Researcher: The target is ribosome maturation factor RimP from Cytophagales: MSNLPDVGQEGHRNEQMNLKAKIAELATALLPDESFFLVHVDVSASRIKSKVTVLIDSDAGVKIDECAELSRKLGNQIEELNLIEAAYTLEVSSPGVDYPLTEARQFAKNKSRKLRVQLLDGGERVGVLEEVTEGGITVLVDGKKKEPPVQEVIPYTAIRKAQVLISFKE

The starting design is a 70-residue minibinder: SPNNPAAPGANASPEEIEALRRMIQTAVAQLARRYGPNSPQFRRRIRRIVQNLEEEGFHDLAAEFRRYLQ

This is the structural model for those sequences.
């Protein structure tokens, strides 16, 4: 015998979260191999239009054809399962260079790059990414003008946003 | 005559209508590639799109996309 809580009052929020979670589940299952991973799913939905955006990445980078193949497979699943009633578009792509880093594997690809790390407590750190672990990162933080850089360990749970700082000098 | 101001189509700017048209054109193209433009599945999806546009007050857009059913 099941004892389900009343979900009617949260039905609208739960439906959107359920769709996003289902898209993420399907997209993950359709990745070509273990070197690929899901970065983000966004679903914007209304009665007349919906937009599904899926970001994927891989240890070696993602080619246009790989995004197109995932888009085809995911679209077929969305239609077979009748997940979206409205007119919708589906876009599968990889993150651009300015997209915030969110996964340990994305940080790993950017070792030795300079990052700007914004912390949940409002602080900010700027420095070179030296190490990546399952629990966090180690950044060689720029010191004051005349001081040497300081190594700092930052857990992922403390990070609000992390971005690669792009330099064209090299 | 005064329209229901809550209907999105009654209050949409020309720019909003054009953005919606382009989005639906893309969605329809994706459906046509997936099902084929002459399939019952494609036609069913177009009917639903048109119905939703009519219900939300986008009558000119609904008429435009209804052409896929003819």
């Amino acid at each position: 015998m099941s004892n389900l809580p009343d979900v009617g009052q949260e039905g609208h929020r739960n439906e959107q979260m359920n769709l996003k979670a289902k898209i993420a589940e399907l997209a993950t299952a359709l990745l070509p191999d273990e070197s690929f991973f899901l970065v983000h799913v966004d679903v914007s939905a209304s009665r007349i239009k919906s937009k599904v955006t899926v970001l994927i990445d891989s240890d070696a980078g993602v080619k246009i054809d790989e995004c197109a193949e995932l888009s085809r497979k995911l679209g077929n699943q969305i239609e077979e399962l009748n997940l979206i009633e409205a007119a919708y578009t589906l876009e599968v792509s990889s993150p651009g260079v300015d997209y915030p880093l969110t996964e340990a594997r994305q940080f790993a690809k950017n070792k030795s790059r300079k990052l700007r790390v914004q912390l949940l407590d409002g602080g900010e750190r700027v420095g070179v990414l030296e190490e990546v672990t399952e629990g966090g990162i180690t950044v060689l933080v720029d010191g004051k003008k005349k001081e040497p850089p300081v190594q700092e360990v930052i857990p992922y749970t403390a990070i609000r946003k992390a971005q690669v700082l792009i330099s064209f000098k090299e | 005559s005064p329209n229901n101001p809550a209907a999105p189509g009654a209050n949409a700017s020309p720019e909003e209508i054009e953005a919606l048209r382009r989005m639906i054109q893309t969605a329809v193209a994706q459906l046509a590639r997936r099902y084929g433009p002459n399939s019952p599945q494609f036609r069913r999806r177009i009917r639903r799109i048109v119905q939703n546009l009519e219900e939300e007050g986008f009558h000119d857009l609904a008429a435009e996309f209804r052409r896929y059913l003819q």

Where do they meet?

Modeller: Two binder helices lie against the target's strands at K49 to K51 and A87 to L90, the adjoining loops, and a helix bearing N76 and E79. All structures here are computer models, and the effects on binding are predicted from them, not measured. Each mutant is built on and compared with the incumbent, the best design so far.

Researcher: What do S13K, in a loop, and Q30R, in helix 1, do?

Modeller: They make a poorer predicted binder. Binder S13 has no stable contact, while Q30 hydrogen-bonds to the backbone of target L90. Arginine may be too long to keep that bond, but the mutant cannot be placed reliably.

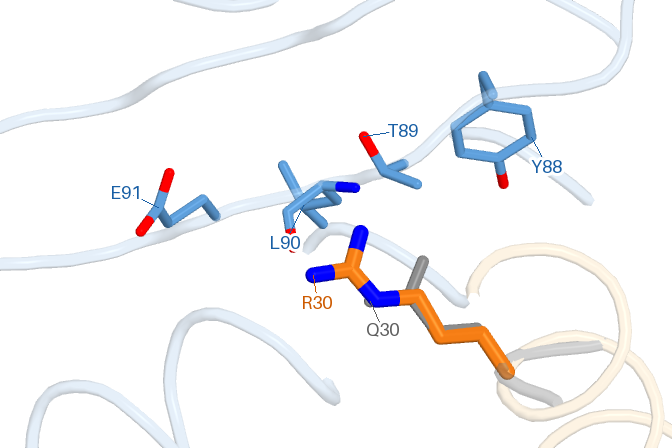
Q30R overlaid on the incumbent's pose near target L90, with the old side chain gray, the new one orange and target residues blue. Dashes in these pictures mark polar contacts in a single prediction; some don't hold up in repeat predictions, and the text doesn't count them.

Researcher: And R45N alone, in helix 2?

Modeller: That is a far poorer predicted binder. Binder R45 forms a salt bridge with target E79 and hydrogen-bonds to the backbone of I84 and E85. No dependable pose emerges with asparagine, which probably lacks both the reach and the charge.

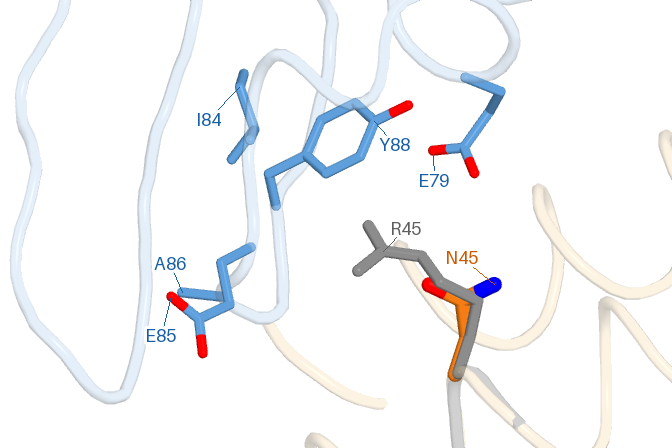
R45N overlaid near target E79, I84 and E85.

Researcher: How about L53F with F58H?

Modeller: Again a much poorer predicted binder, with uncertain placement. Binder F58, in a loop, rests against target I48, which L53 grazes. Polar histidine may cover that hydrophobic side chain less well, or the added phenylalanine may crowd it.

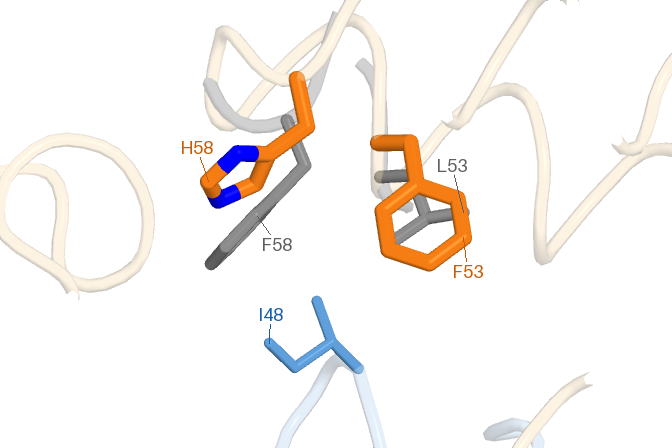
F58H and L53F overlaid near target I48.

Researcher: What about M23Q, I24R and L31A, all in helix 1?

Modeller: The result is a far poorer predicted binder. Binder M23 lies against target K49, S50 and T89, while I24 and L31 just reach target A87 and E79, respectively. The new contacts are unresolved, but losing hydrophobic surface along this helix is a plausible cause.

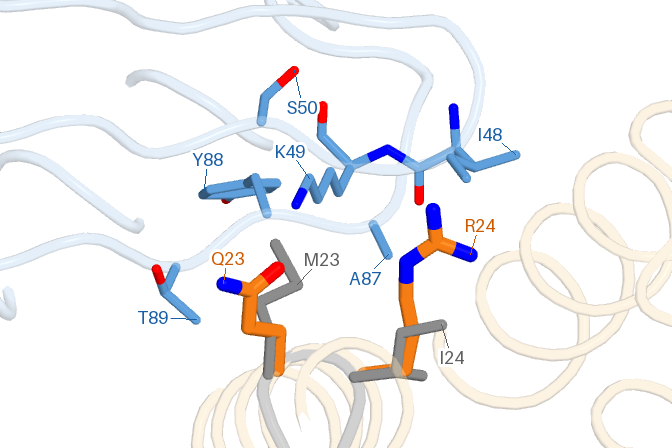
M23Q and I24R overlaid near target K49, A87 and T89.

Researcher: How do T26E, R45Q and N52Y fare?

Modeller: They give a much poorer predicted binder, without a trustworthy pose. At stake are binder T26's packing against target T89, R45's salt bridge to target E79, and N52's hydrogen bonding to target R47. Given R45N, losing that arginine might be enough.

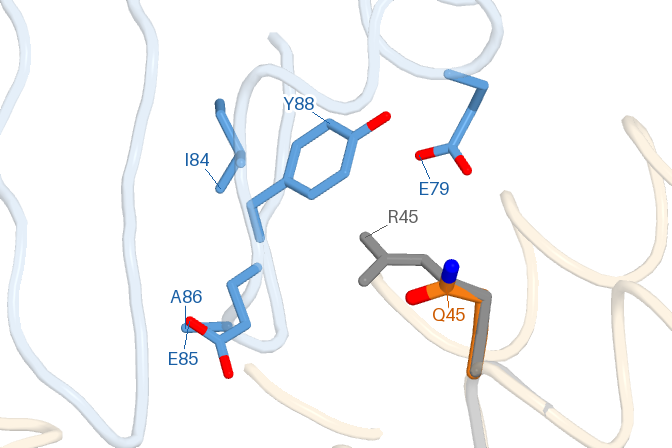
R45Q overlaid near target E79, I84 and E85.

Researcher: And M23Y, I24K and L53K?

Modeller: This mutant is a far poorer predicted binder, and its position is unclear. Lysines replace hydrophobic residues bordering target A87 and I48, where charge may be costly to bury. Tyrosine's own effect at the methionine's site beside target T89 cannot be separated out.

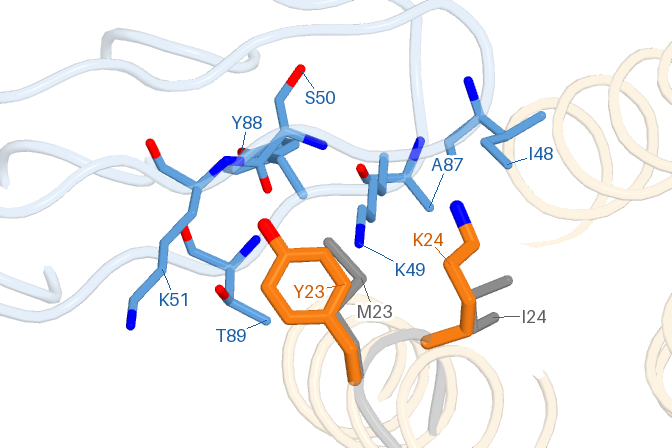
M23Y and I24K overlaid near target K49, A87 and T89.

Researcher: What comes of L31P with E56D?

Modeller: A much poorer predicted binder, with no settled pose. Binder L31 only skims target E79, but proline could disrupt helix 1. Binder E56 pairs with target R47 and leans on I48, and the shorter aspartate may reach neither.

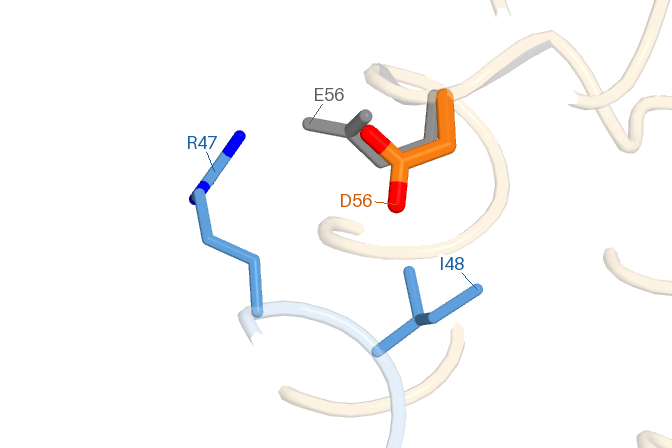
E56D overlaid near target R47 and I48.

Researcher: What about M23F, R34Y and I49Y?

Modeller: This is a better predicted binder, and it replaces the start as incumbent. Binder F23 keeps methionine's contacts with target K49 and T89, trading S50 for K51 and Y88, so the ring may cover the strands more fully. Binder Y49 adds target A86 to A87. Binder Y34 lies against target N76 and E79 but lacks arginine's hydrogen bonds. The gain belongs to the combination.

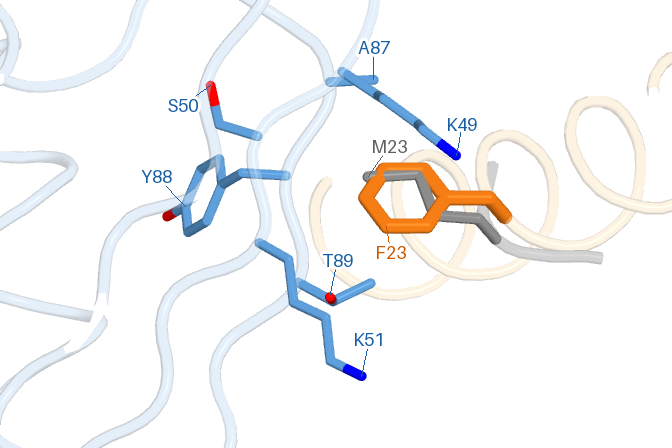
M23F among target K49, K51, Y88 and T89.

Researcher: From there, what do A27L, Q30E and Y49W do?

Modeller: They produce a far poorer predicted binder whose placement is doubtful. Binder A27 sits against target A87 and Y88, and Y49 against target A86 and A87, so larger side chains may not fit. Glutamate also adds charge where Q30 brushes the target strand.

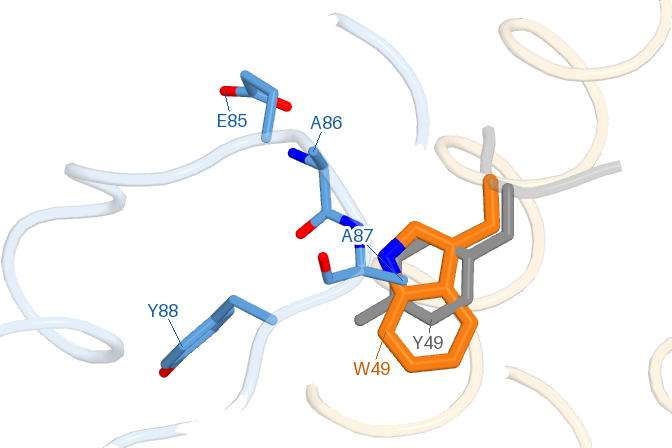
Y49W near target A86 and A87.

Researcher: And Q30K, Y34R and Y49I?

Modeller: Together they make a much poorer predicted binder, in a different pose. Binder K30 and R34 hold no lasting contacts, and position 49 leaves target A86 and A87 for D121. The contacts do not reveal which substitution drives the move.

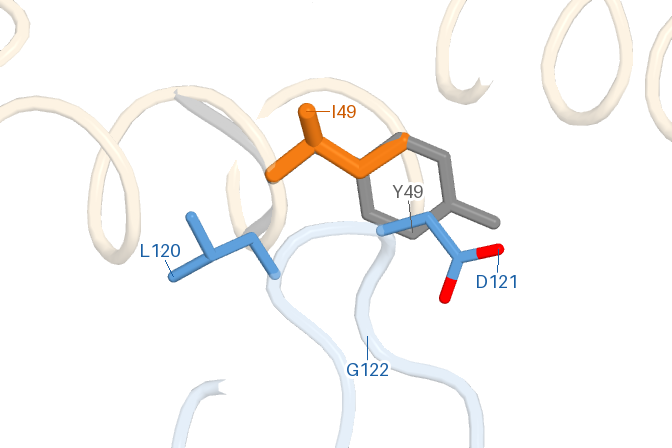
Y49I near target L120, D121 and G122, with the old binder overlaid on the new pose.

Researcher: How do A27M, N52R and E56Q compare?

Modeller: The mutant is a far poorer predicted binder, with unresolved contacts. Binder N52 hydrogen-bonds to target R47, and E56 lies against it. Adding a positive charge while removing a negative one could repel that arginine. Methionine, like leucine, may also overfill position 27.

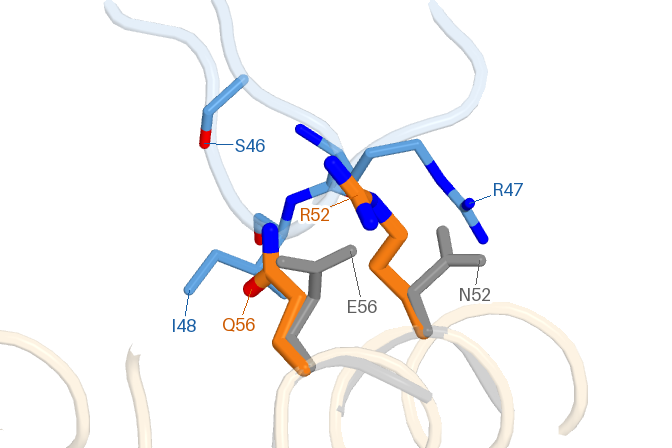
N52R and E56Q overlaid near target R47 and I48.

Researcher: What happens with L31F and N52L?

Modeller: It is about as good a predicted binder, so the incumbent stays. Binder F31 meets target E79 more fully than leucine does, and L52 exchanges hydrogen bonding to target R47 for packing against A86. Elsewhere, binder Y34 and Y35 gain hydrogen bonds to target S71 and N76, respectively, while Y34 and A27 lose packing. These changes may cancel.

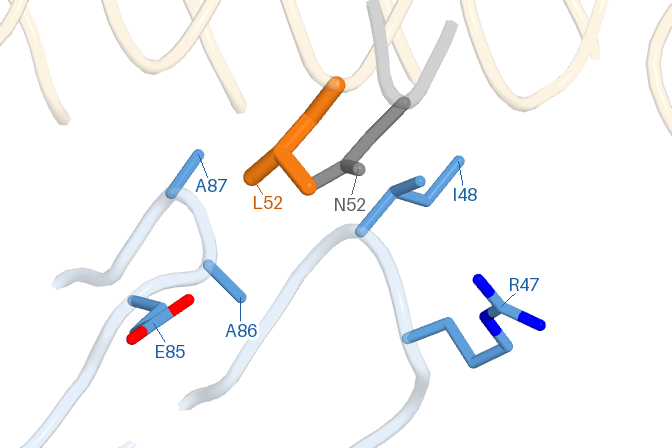
N52L near target R47 and A86.

Researcher: And Y34R alone?

Modeller: That gives a better predicted binder, the new incumbent. Binder R34 keeps contact with target E79, adds G75 and hydrogen-bonds to N76, although binder R45 loses its bond to the backbone of target E85. A flexible, positive hydrogen-bond donor seems to suit this polar, acidic patch better than tyrosine. That suggests Y34R alone does not explain the earlier change of pose.

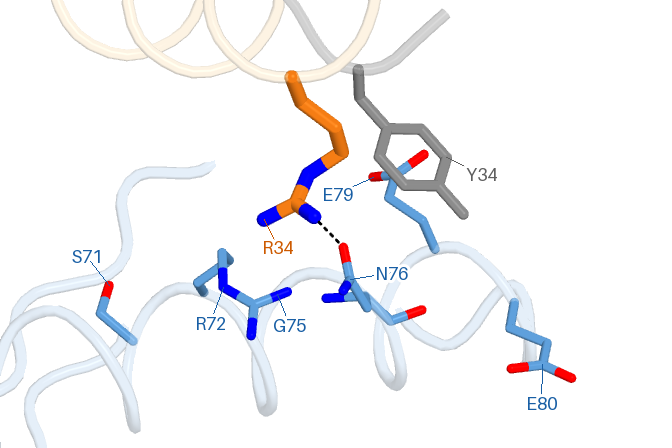
Y34R beside target G75, N76 and E79.

Researcher: What about Y49I with N52L?

Modeller: The pair makes a better predicted binder, and both are carried forward. Binder I49 keeps target A87 but releases A86, which L52 now covers along with target R47. Binder R45 regains its bond to the backbone of target E85. Leucine may fit better beside isoleucine than beside bulky tyrosine, though neither substitution is isolated.

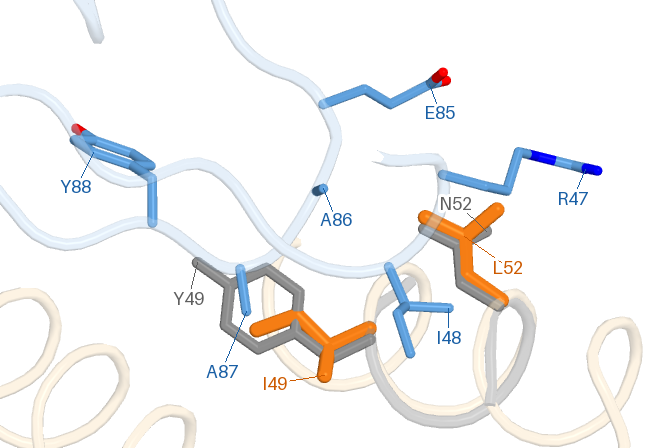
N52L and Y49I near target R47, A86 and A87.

Researcher: How do R34Y, Y35P and R45N fare?

Modeller: They leave a far poorer predicted binder that cannot be positioned with confidence. All the replaced residues engage target E79, with Y35 hydrogen-bonding to it. The substitutions probably dismantle that polar network, and proline may distort helix 1.

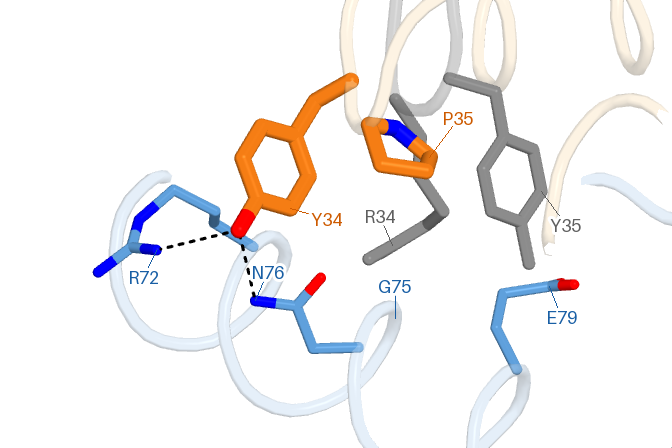
R34Y and Y35P near target N76 and E79.

Researcher: And E55W, in helix 2?

Modeller: It is a much poorer predicted binder. Binder E55 forms a salt bridge with target R47, which tryptophan cannot do. Without a reliable pose, lost charge and added bulk both remain possible causes.

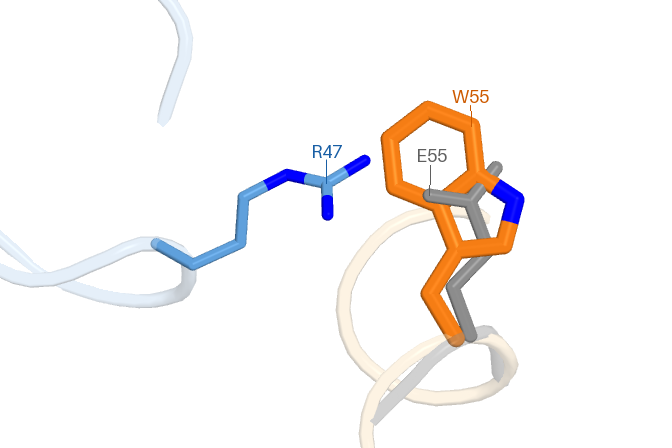
E55W overlaid near target R47.

Researcher: What do L31E, L53R and E56R do?

Modeller: A far poorer predicted binder results, with no clear pose. Binder L53 and E56 cover target I48, and E56 pairs with target R47, so arginines there probably bring repulsion. Likewise, L31E puts an acid near target E79.

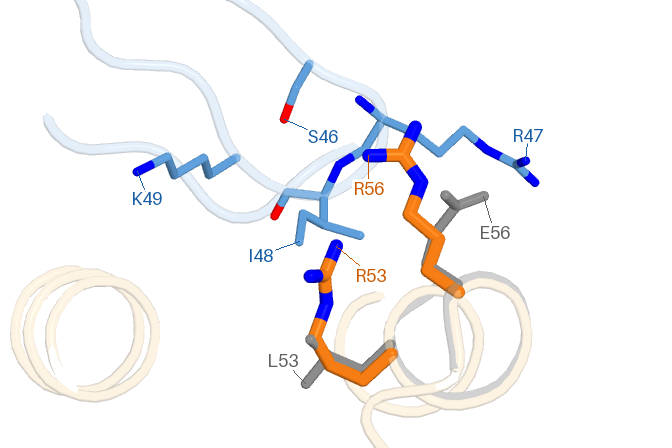
E56R and L53R overlaid near target R47 and I48.

Researcher: Which design is best overall?

Modeller: The incumbent formed by Y49I and N52L: SPNNPAAPGANASPEEIEALRRFIQTAVAQLARRYGPNSPQFRRRIRRIVQLLEEEGFHDLAAEFRRYLQ

Positions 34 and 49 are back to their starting residues, so it differs from the start only by M23F and N52L. It is a far better predicted binder than the start, with a confidently modelled interface.

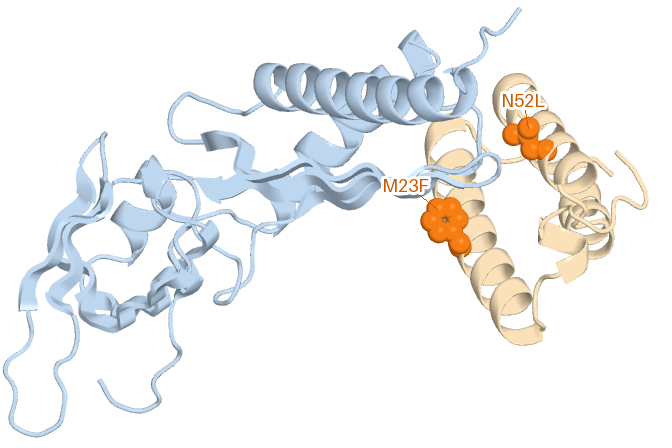
The final complex, with the target pale blue, the binder pale orange, and the M23F and N52L side chains as orange spheres.

Researcher: So what does this target want from a binder?

Modeller: The predictions favor a hydrophobic center with complementary charges on either side. Binder F23 spreads over the target strands, small A27 fits against target A87 and Y88, and aliphatic I24, I49 and L52 cover target A86 and A87. Binder L20, L53 and F58 surround target I48.

On one side, binder R34, Y35 and R45 supply positive charge and hydrogen bonds around target E79. On the other, binder E55 and E56 pair with target R47. Single substitutions support R34, R45 and E55 most directly, while the rest is inferred from contacts and combinations.

The predictions disfavor replacing R45 with a shorter neutral residue or E55 with a bulky neutral one. Less directly, they argue against positive charge near target R47, charge in the hydrophobic center, bulk at binder position 27 and proline in helix 1.